# Side-chain swaps in a nanobody against a DUF2218 protein

The target is a DUF2218 domain-containing protein from Alphaproteobacteria.

Target sequence: MSEPVTLLAEARVETPAASRYLAQLCKHWSHKFPETVFSPERGVVPFGEGRSATFEADAEGLTLRVAAPDLARLTRLEAVVAEHLTRFAARENLGGIAWTRLA

Starting nanobody, numbered sequentially along the chain: ELQLVESGGGLVQAGGSLTVSCAASGRGFSILAMAWSRQAPGKERELVAGIFSEGGTSYADTVKGRFTISRDNAKNTLYLQMNSLKPEDTAMYYCAALASRRGKNTGYQAYWGQGTQVTVSG

Here is the predicted structure of the unmutated complex.
Amino acid sequence: MSEPVTLLAEARVETPAASRYLAQLCKHWSHKFPETVFSPERGVVPFGEGRSATFEADAEGLTLRVAAPDLARLTRLEAVVAEHLTRFAARENLGGIAWTRLA
Amino acid sequence: ELQLVESGGGLVQAGGSLTVSCAASGRGFSILAMAWSRQAPGKERELVAGIFSEGGTSYADTVKGRFTISRDNAKNTLYLQMNSLKPEDTAMYYCAALASRRGKNTGYQAYWGQGTQVTVSG
């Protein structure tokens, strides 16, 4: 094993409020991860130890992507991101967030 | 390795202005975004401003309207123009880059500089 492996997962959520949720997610994590950067259309949160999340907002929805060095940490990060989005979007009731594992 | 070196800190009177800069160097990295964060004595490090490689910016509410983040692609340098400085802006200012290694699927990680001290006297 000469190189670390990064696992990726992606979810897409349809919402007219994508940019607002993006800002809420990034502002929330910027308190603990002060290198978090975001704009109305993009966000990146570096959780450390090979873990990160990115967010992309357009007029129709929000794309969430998480990265982690193994499956256990990837699964946990999926759950954490989904839980936070669901809380911020409580009035909209987005339903379940389906993650697709990428290469 | 990706290296970040801050400069331009110093002592300035309240109401004054100061620009800090950060030179980024290193091969084999794709930088998605850069940021300025600061840490005052006895406080946790906090985000001040961020900028994506493609131009989008954000600012902490406490500096909005007073600070401007910018970058010079030719010099690979990040800037923070700080105007209307207040004593509460006194802090160590850190440059960060959110980057991944080119040609590898490593996700984005933070790389930090050593900081430059800004002291605002009343």
């Amino acid at each position: 094993m000469s190189e670390p492996v990064t696992l990726l997962a992606e979810a897409r959520v349809e919402t007219p409020a994508a940019s607002r949720y993006l800002a809420q997610l990034c502002k929330h994590w910027s308190h603990k991860f002060p290198e978090t950067v975001f704009s109305p259309e993009r966000g990146v949160v570096p959780f450390g130890e090979g873990r990160s999340a990115t967010f992309e907002a357009d007029a129709e929805g929000l794309t969430l992507r998480v990265a982690a060095p193994d499956l256990a940490r990837l699964t946990r990060l999926e759950a954490v991101v989904a839980e936070h989005l669901t809380r911020f979007a409580a009035r909209e009731n987005l339903g379940g967030i389906a993650w697709t594992r990428l290469a | 390795e990706l290296q970040l070196v801050e400069s331009g800190g110093g002592l300035v009177q309240a109401g004054g202005s100061l620009t800090v800069s950060c030179a980024a160097s290193g091969r084999g990295f794709s930088i998605l975004a850069m940021a300025w964060s600061r840490q005052a004595p006895g406080k946790e490090r906090e985000l001040v401003a961020g900028i994506f490689s493609e131009g989008g910016t954000s600012y902490a509410d406490t500096v909005k309207g007073r600070f401007t983040i910018s970058r010079d692609n030719a010099k690979n340098t990040l800037y923070l123009q700080m105007n209307s400085l207040k004593p509460e802006d006194t802090a160590m200012y850190y440059c960060a880059a959110l980057a991944s290694r080119r040609g590898k699927n490593t996700g984005y990680q933070a790389y930090w500089g050593q900081g430059t001290q800004v002291t605002v006297s009343g």

Every structure and every effect on binding described here is computed, not measured.

## Trial 1: A33→S + T57→R

Is binding to the target preserved in the A33→S + T57→R variant?

Prediction: No, it is greatly reduced.

Binder A33, in CDR1, rests against target strand residue V37, while T57, in CDR2, only grazes target F38 and S39. The variant has no reliable bound structure. A polar hydroxyl beside valine or a bulky arginine could be responsible. The starting sequence remains the working design.

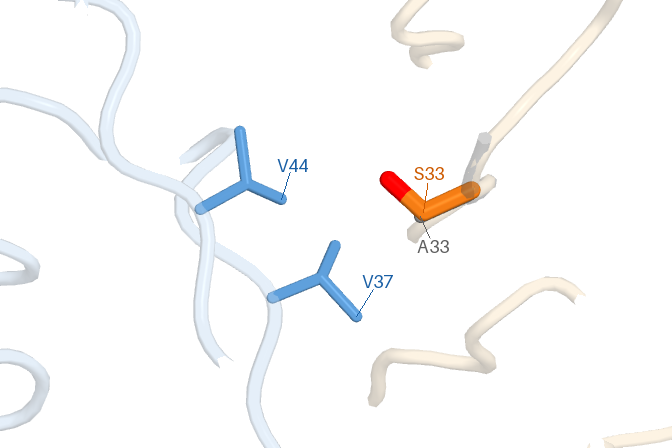
A33→S near target V37 and V44, overlaid on the earlier pose, with the old side chain gray, the new one orange and target residues blue. Here and below, any dashes link polar atoms that lie close in one sampled model; only those that persist from model to model count as bonds in the text.

## Trial 2: F52→Y + G56→N

Does F52→Y + G56→N leave binding intact?

Prediction: No, it severely impairs binding.

Binder F52, in CDR2, lies across target strand residues V37, F38, S39, R42, G43 and V44, and binder G56 brushes S39. The variant cannot be placed with confidence. There may be no room for tyrosine's hydroxyl, though losing glycine's flexibility could also matter. Neither swap is kept.

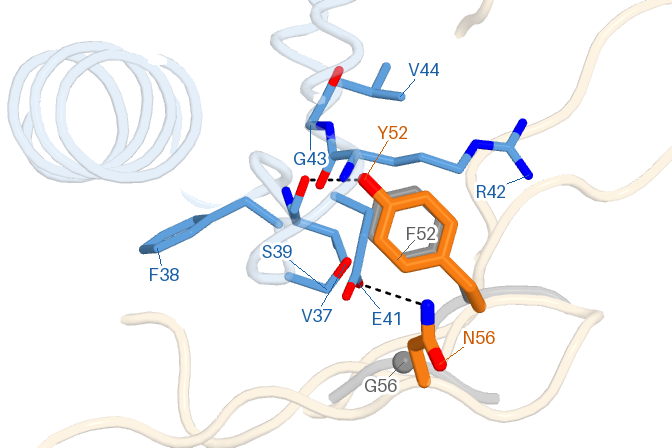
F52→Y + G56→N, with target V37, F38, S39, R42 and V44.

## Trial 3: F52→L + L98→V

Does F52→L + L98→V improve binding, or is it a liability?

Prediction: It is a serious liability.

Binder L98, in CDR3, contacts target E35, V37, V44 and P46, sharing the valines with binder F52. Both replacements are hydrophobic but smaller, so they may leave this surface poorly covered. No convincing complex emerges, and the working design stands.

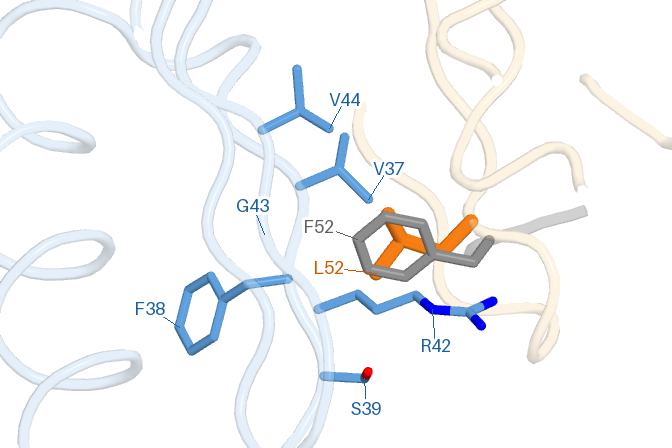
F52→L beside target V37, F38, S39, R42, G43 and V44.

## Trial 4: S53→D + L98→I

Relative to the working design, is the S53→D + L98→I variant a tighter or a looser binder?

Prediction: Tighter.

Binder S53, in CDR2, has no stable partner, whereas aspartate forms a salt bridge with target R42. Binder I98 keeps leucine's contacts with target E35, V44 and P46 but gives up V37. The new charge pair is a plausible source of the gain, although neither swap is tested alone. Both enter the working design.

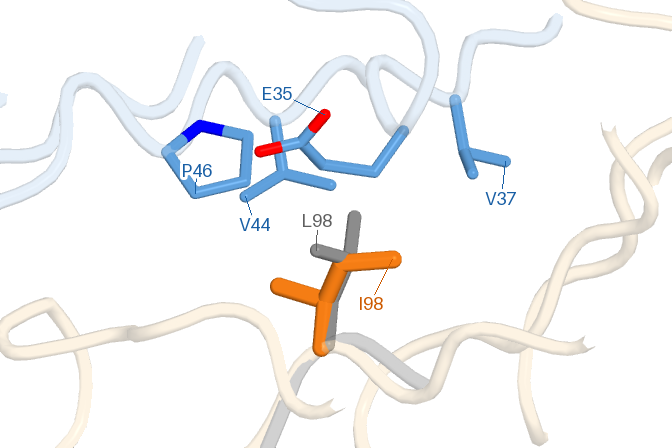
L98→I among target E35, V37, V44 and P46.

## Trial 5: E54→Q + S58→Y

Would the E54→Q + S58→Y variant be preferred over the working design?

Prediction: No, the working design binds far better and is retained.

In CDR2, binder S58 sits against target F38 and hydrogen-bonds to its backbone, while binder E54 now only skims target R42. The variant yields no dependable pose. Tyrosine probably cannot put its hydroxyl where serine does, and glutamine removes a negative charge near the arginine.

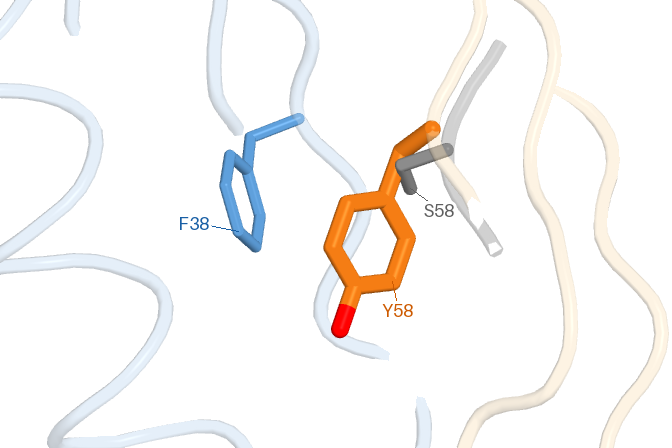
S58→Y next to target F38.

## Trial 6: D53→E + G107→Q

Is D53→E + G107→Q expected to increase affinity for the target?

Prediction: Yes, an increase is expected.

Binder E53 maintains the salt bridge to target R42. In CDR3, G107 hardly reaches target T6, S52 and A67, whereas glutamine leans on loop residue T6 and hydrogen-bonds to it. Nearby, binder T106 gains contact with target L8, binder I98 loses target E35, and binder Y108 loses target V44 and a backbone hydrogen bond to target S52. The new contacts may outweigh those lost, but the longer acid could also help. Both swaps are carried forward.

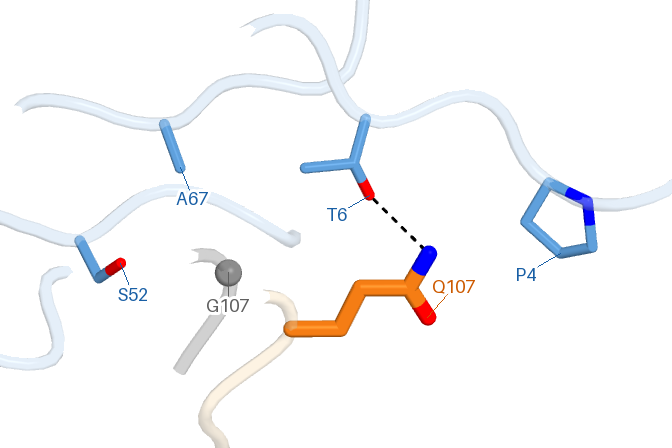
G107→Q with target P4, T6, S52 and A67.

## Trial 7: G50→K + I98→P

Is binding preserved in the G50→K + I98→P variant?

Prediction: No, it falls sharply.

Binder G50, in CDR2, lies just within reach of target V37, and binder I98 covers target V44 and P46. With no trustworthy structure for the variant, the causes are conjectural: lysine may crowd a nonpolar spot, and proline may distort CDR3. Both are dropped.

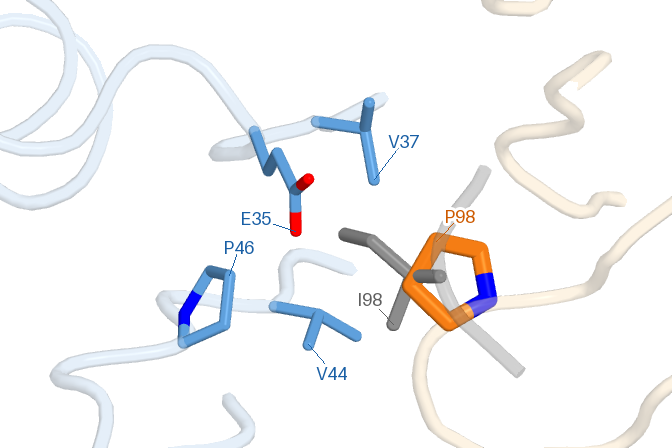
I98→P near target E35, V37, V44 and P46.

## Trial 8: S58→Q

Does S58→Q leave binding intact?

Prediction: No, it badly impairs binding.

This swap alone leaves the binder without a credible pose. Glutamine can form hydrogen bonds, but it is probably too long to reproduce serine's close bond to the backbone of target F38. Serine stays.

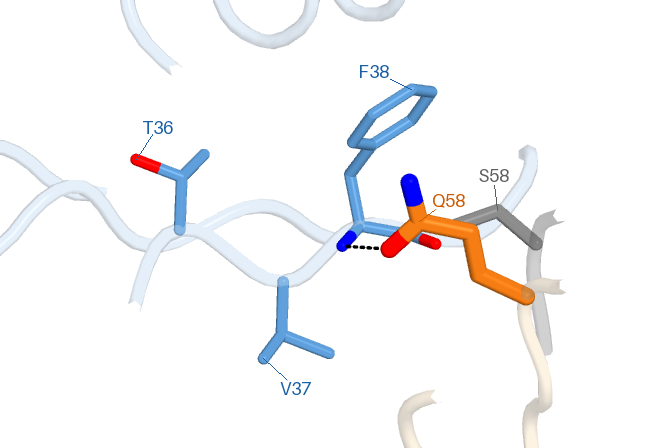
S58→Q beside target T36, V37 and F38.

## Trial 9: T57→Q

Does T57→Q improve binding, or is it a liability?

Prediction: It improves binding.

At this CDR2 position, threonine and glutamine both make only glancing contact with target F38, S39 and P40, so the contacts do not explain the gain. Q57 joins the working design.

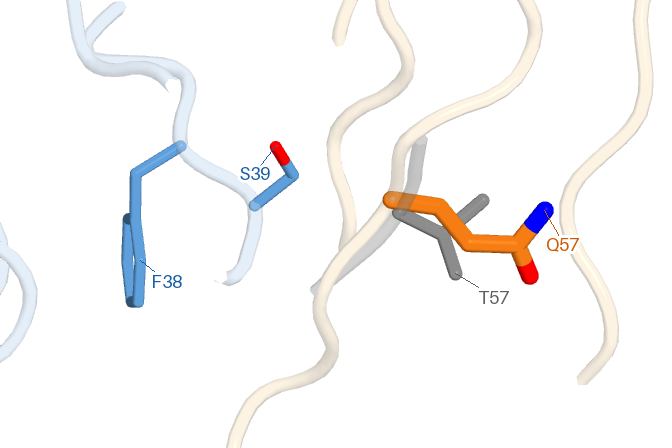
T57→Q alongside target F38 and S39.

## Trial 10: Q57→T + S58→A

Does the Q57→T + S58→A variant bind more tightly or more loosely than the working design?

Prediction: Much more loosely.

Binder A58 still touches target F38 and keeps the hydrogen bond between their backbones, but the bond from serine's hydroxyl is gone. Binder L47 and A96 also lose target S30 and E35, respectively. Q57→T leaves its light contacts unchanged yet undoes the previous gain, and the missing hydroxyl likely adds to that cost. The pair is set aside.

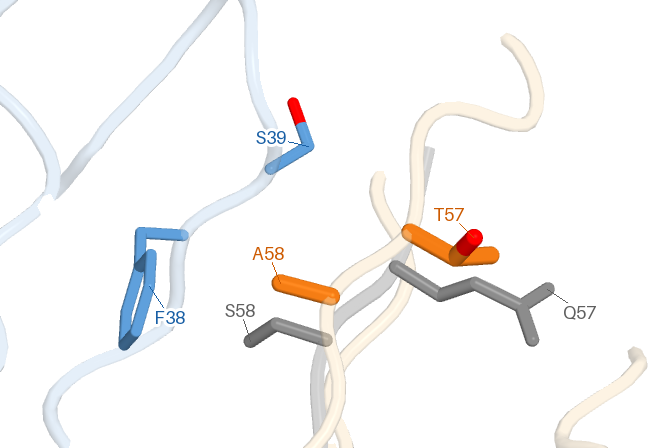
Q57→T + S58→A with target F38 and S39.

## Trial 11: F52→L

Would the F52→L variant be preferred for engaging the target?

Prediction: No, the working design binds far better.

Without the accompanying swap of trial 3, leucine still gives no reliable complex. Hydrophobicity alone seems insufficient: the target strands around V37, G43 and V44 appear to suit a broad, flat ring. Binder F52 is retained.

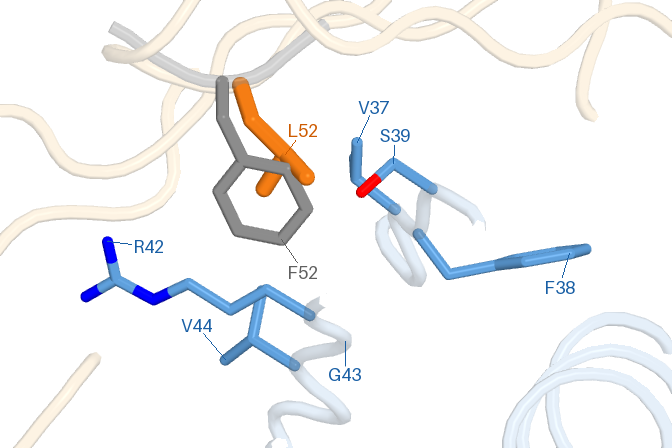
F52→L against target V37, F38, S39, R42, G43 and V44.

## Trial 12: A33→G + E54→A

Is A33→G + E54→A expected to increase affinity?

Prediction: No, a large decrease is expected.

Binder A33 meets target V37, and in the current working design E54 both lies against target R42 and forms a salt bridge with it. The swaps strip away a methyl group and an acid, and either loss could explain why the variant's placement becomes uncertain. Neither is adopted.

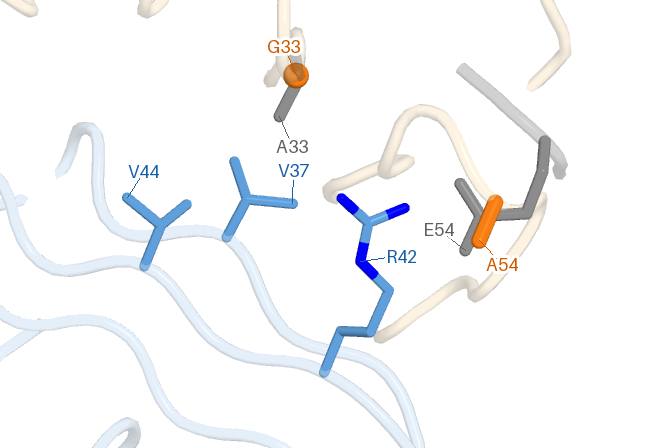
A33→G + E54→A, overlaid on the earlier pose, with target V37, R42 and V44.

## Trial 13: F52→R + A110→V

Is binding preserved with F52→R + A110→V?

Prediction: No, it is heavily reduced.

Arginine puts a flexible, positive side chain in place of the binder's ring, close to the positive target R42. Valine adds bulk in CDR3, where A110 fits against target E35 and P46. No clear binding mode results, perhaps through lost packing, repulsion or crowding. The working design is unchanged.

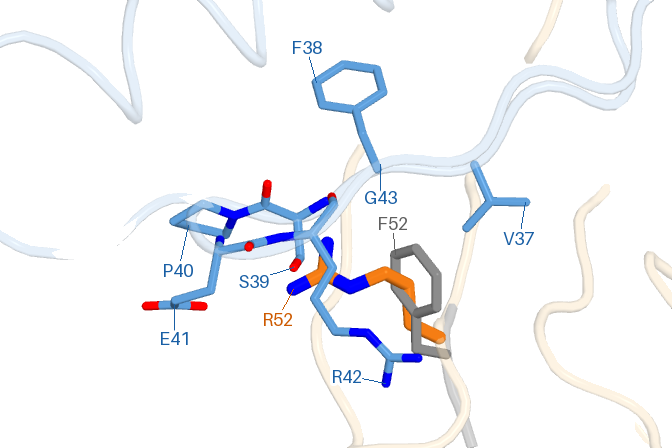
F52→R, overlaid on the earlier pose, with the target stretch from V37 to G43.

## Trial 14: F52→Y + G56→K

Does F52→Y + G56→K leave binding intact?

Prediction: No, it greatly weakens binding.

The binder shifts on the target. Its Y52 contacts only target S39 and P40, and its K56 finds no lasting partner where glycine grazed S39. Binder L32 moves from target V44 to R42, while binder A33 and S37 lose target V37 and P34, respectively. New contacts from binder E44 to target H31 and binder A110 to target V44 do not compensate.

Tyrosine is a natural suspect, since it also appears in trial 2, but binder G56 changes both times. Neither swap is kept.

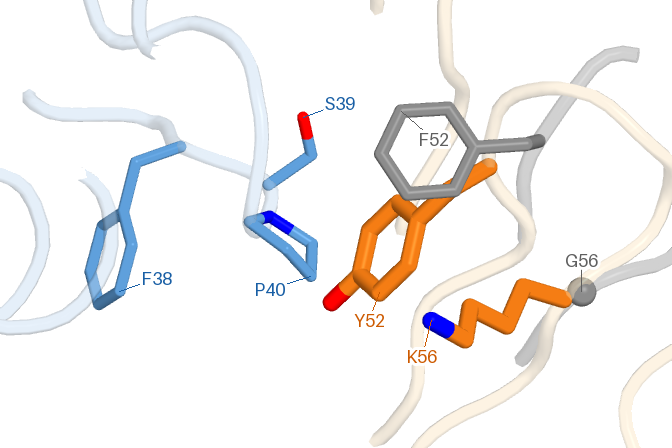
F52→Y + G56→K near target F38, S39 and P40, with the old binder laid onto the new pose.

## Trial 15: T106→N + A110→H

Does T106→N + A110→H improve binding, or is it a liability?

Prediction: It is a major liability.

In CDR3, T106 touches target strand residue L8, and A110 nestles against target E35 and P46. The variant cannot be positioned reliably. Asparagine may suit leucine less well than threonine does, and histidine may be too large, as valine may be in trial 13. Both swaps are discarded.

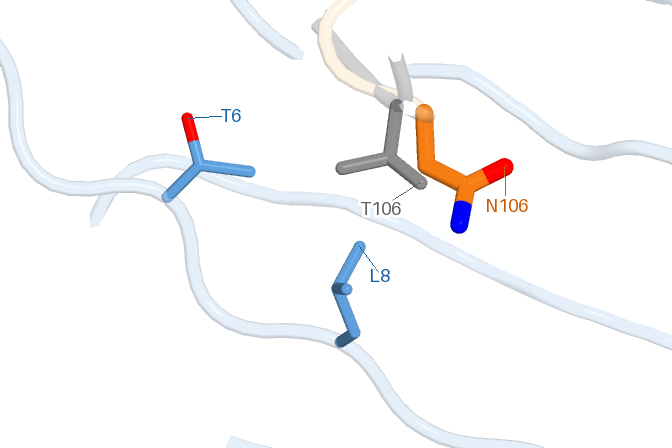
T106→N beside target T6 and L8.

## Trial 16: A96→N

Relative to the working design, is the A96→N variant a tighter or a looser binder?

Prediction: Far looser.

Binder A96, at the base of CDR3, sits against target loop residue E35, which asparagine scarcely contacts. Binder W112 gains a hydrogen bond to E35, but framework S37 loses its bond to the target P34 backbone, and framework R45 and L47 lose target P34 and S30, respectively. The larger side chain may ease the target loop away from the framework. Alanine stays.

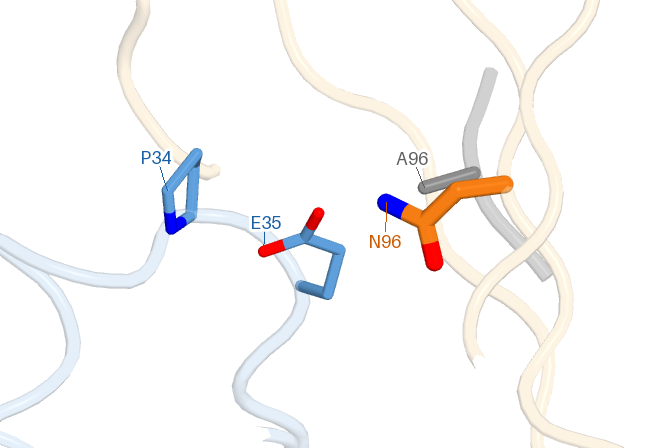
A96→N with target P34 and E35.

## Trial 17: I51→L + E53→K

Would the I51→L + E53→K variant be preferred over the working design?

Prediction: No, the working design binds better.

Binder position 51 only brushes target V37 with either side chain. Lysine at 53 loses the salt bridge to target R42 and finds no other steady contact, and binder E54 stops packing against that arginine. Charge reversal is the likelier cause, though it is not isolated. Neither swap is carried forward.

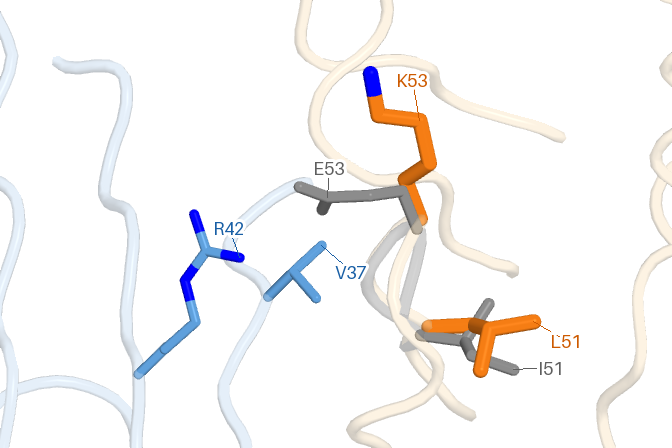
I51→L + E53→K with target V37 and R42.

## The resulting design: S53→E + T57→Q + L98→I + G107→Q

The working design from trial 9 ranks highest, and it is predicted to bind far better than the start, with a confidently modelled interface.

Final sequence: ELQLVESGGGLVQAGGSLTVSCAASGRGFSILAMAWSRQAPGKERELVAGIFEEGGQSYADTVKGRFTISRDNAKNTLYLQMNSLKPEDTAMYYCAAIASRRGKNTQYQAYWGQGTQVTVSG

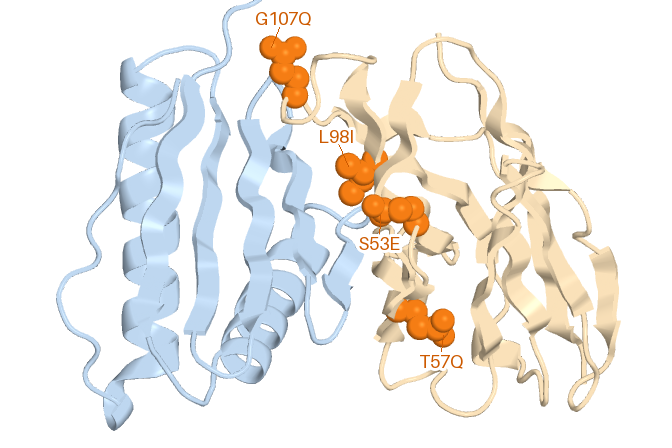
The whole final complex, with the target pale blue, the binder pale orange and side chains that differ from the start as orange spheres.

## What this target wants from a binder

The predictions favor nonpolar cover for target V37, V44 and P46: phenylalanine at binder position 52, supported by L32, A33 and I98. Beside this core, they favor serine at binder 58 to hydrogen-bond to the target F38 backbone, and acids at binder 53 and 54 to pair with target R42. Glutamine is preferred at binder 57, for no evident reason, and probably at 107, where it reaches target T6.

Small side chains at binder 96 and 110 appear to let the target's P34–E35 loop settle against framework S37, R45, L47 and W112.

The clearest swaps to avoid, each predicted to be costly alone, are F52→L, S58→Q and A96→N. Paired swaps argue less directly against tyrosine or arginine at binder 52, lysine at 50 or 53, valine or proline at 98, added bulk at 110, and replacing binder A33, E54 or G56.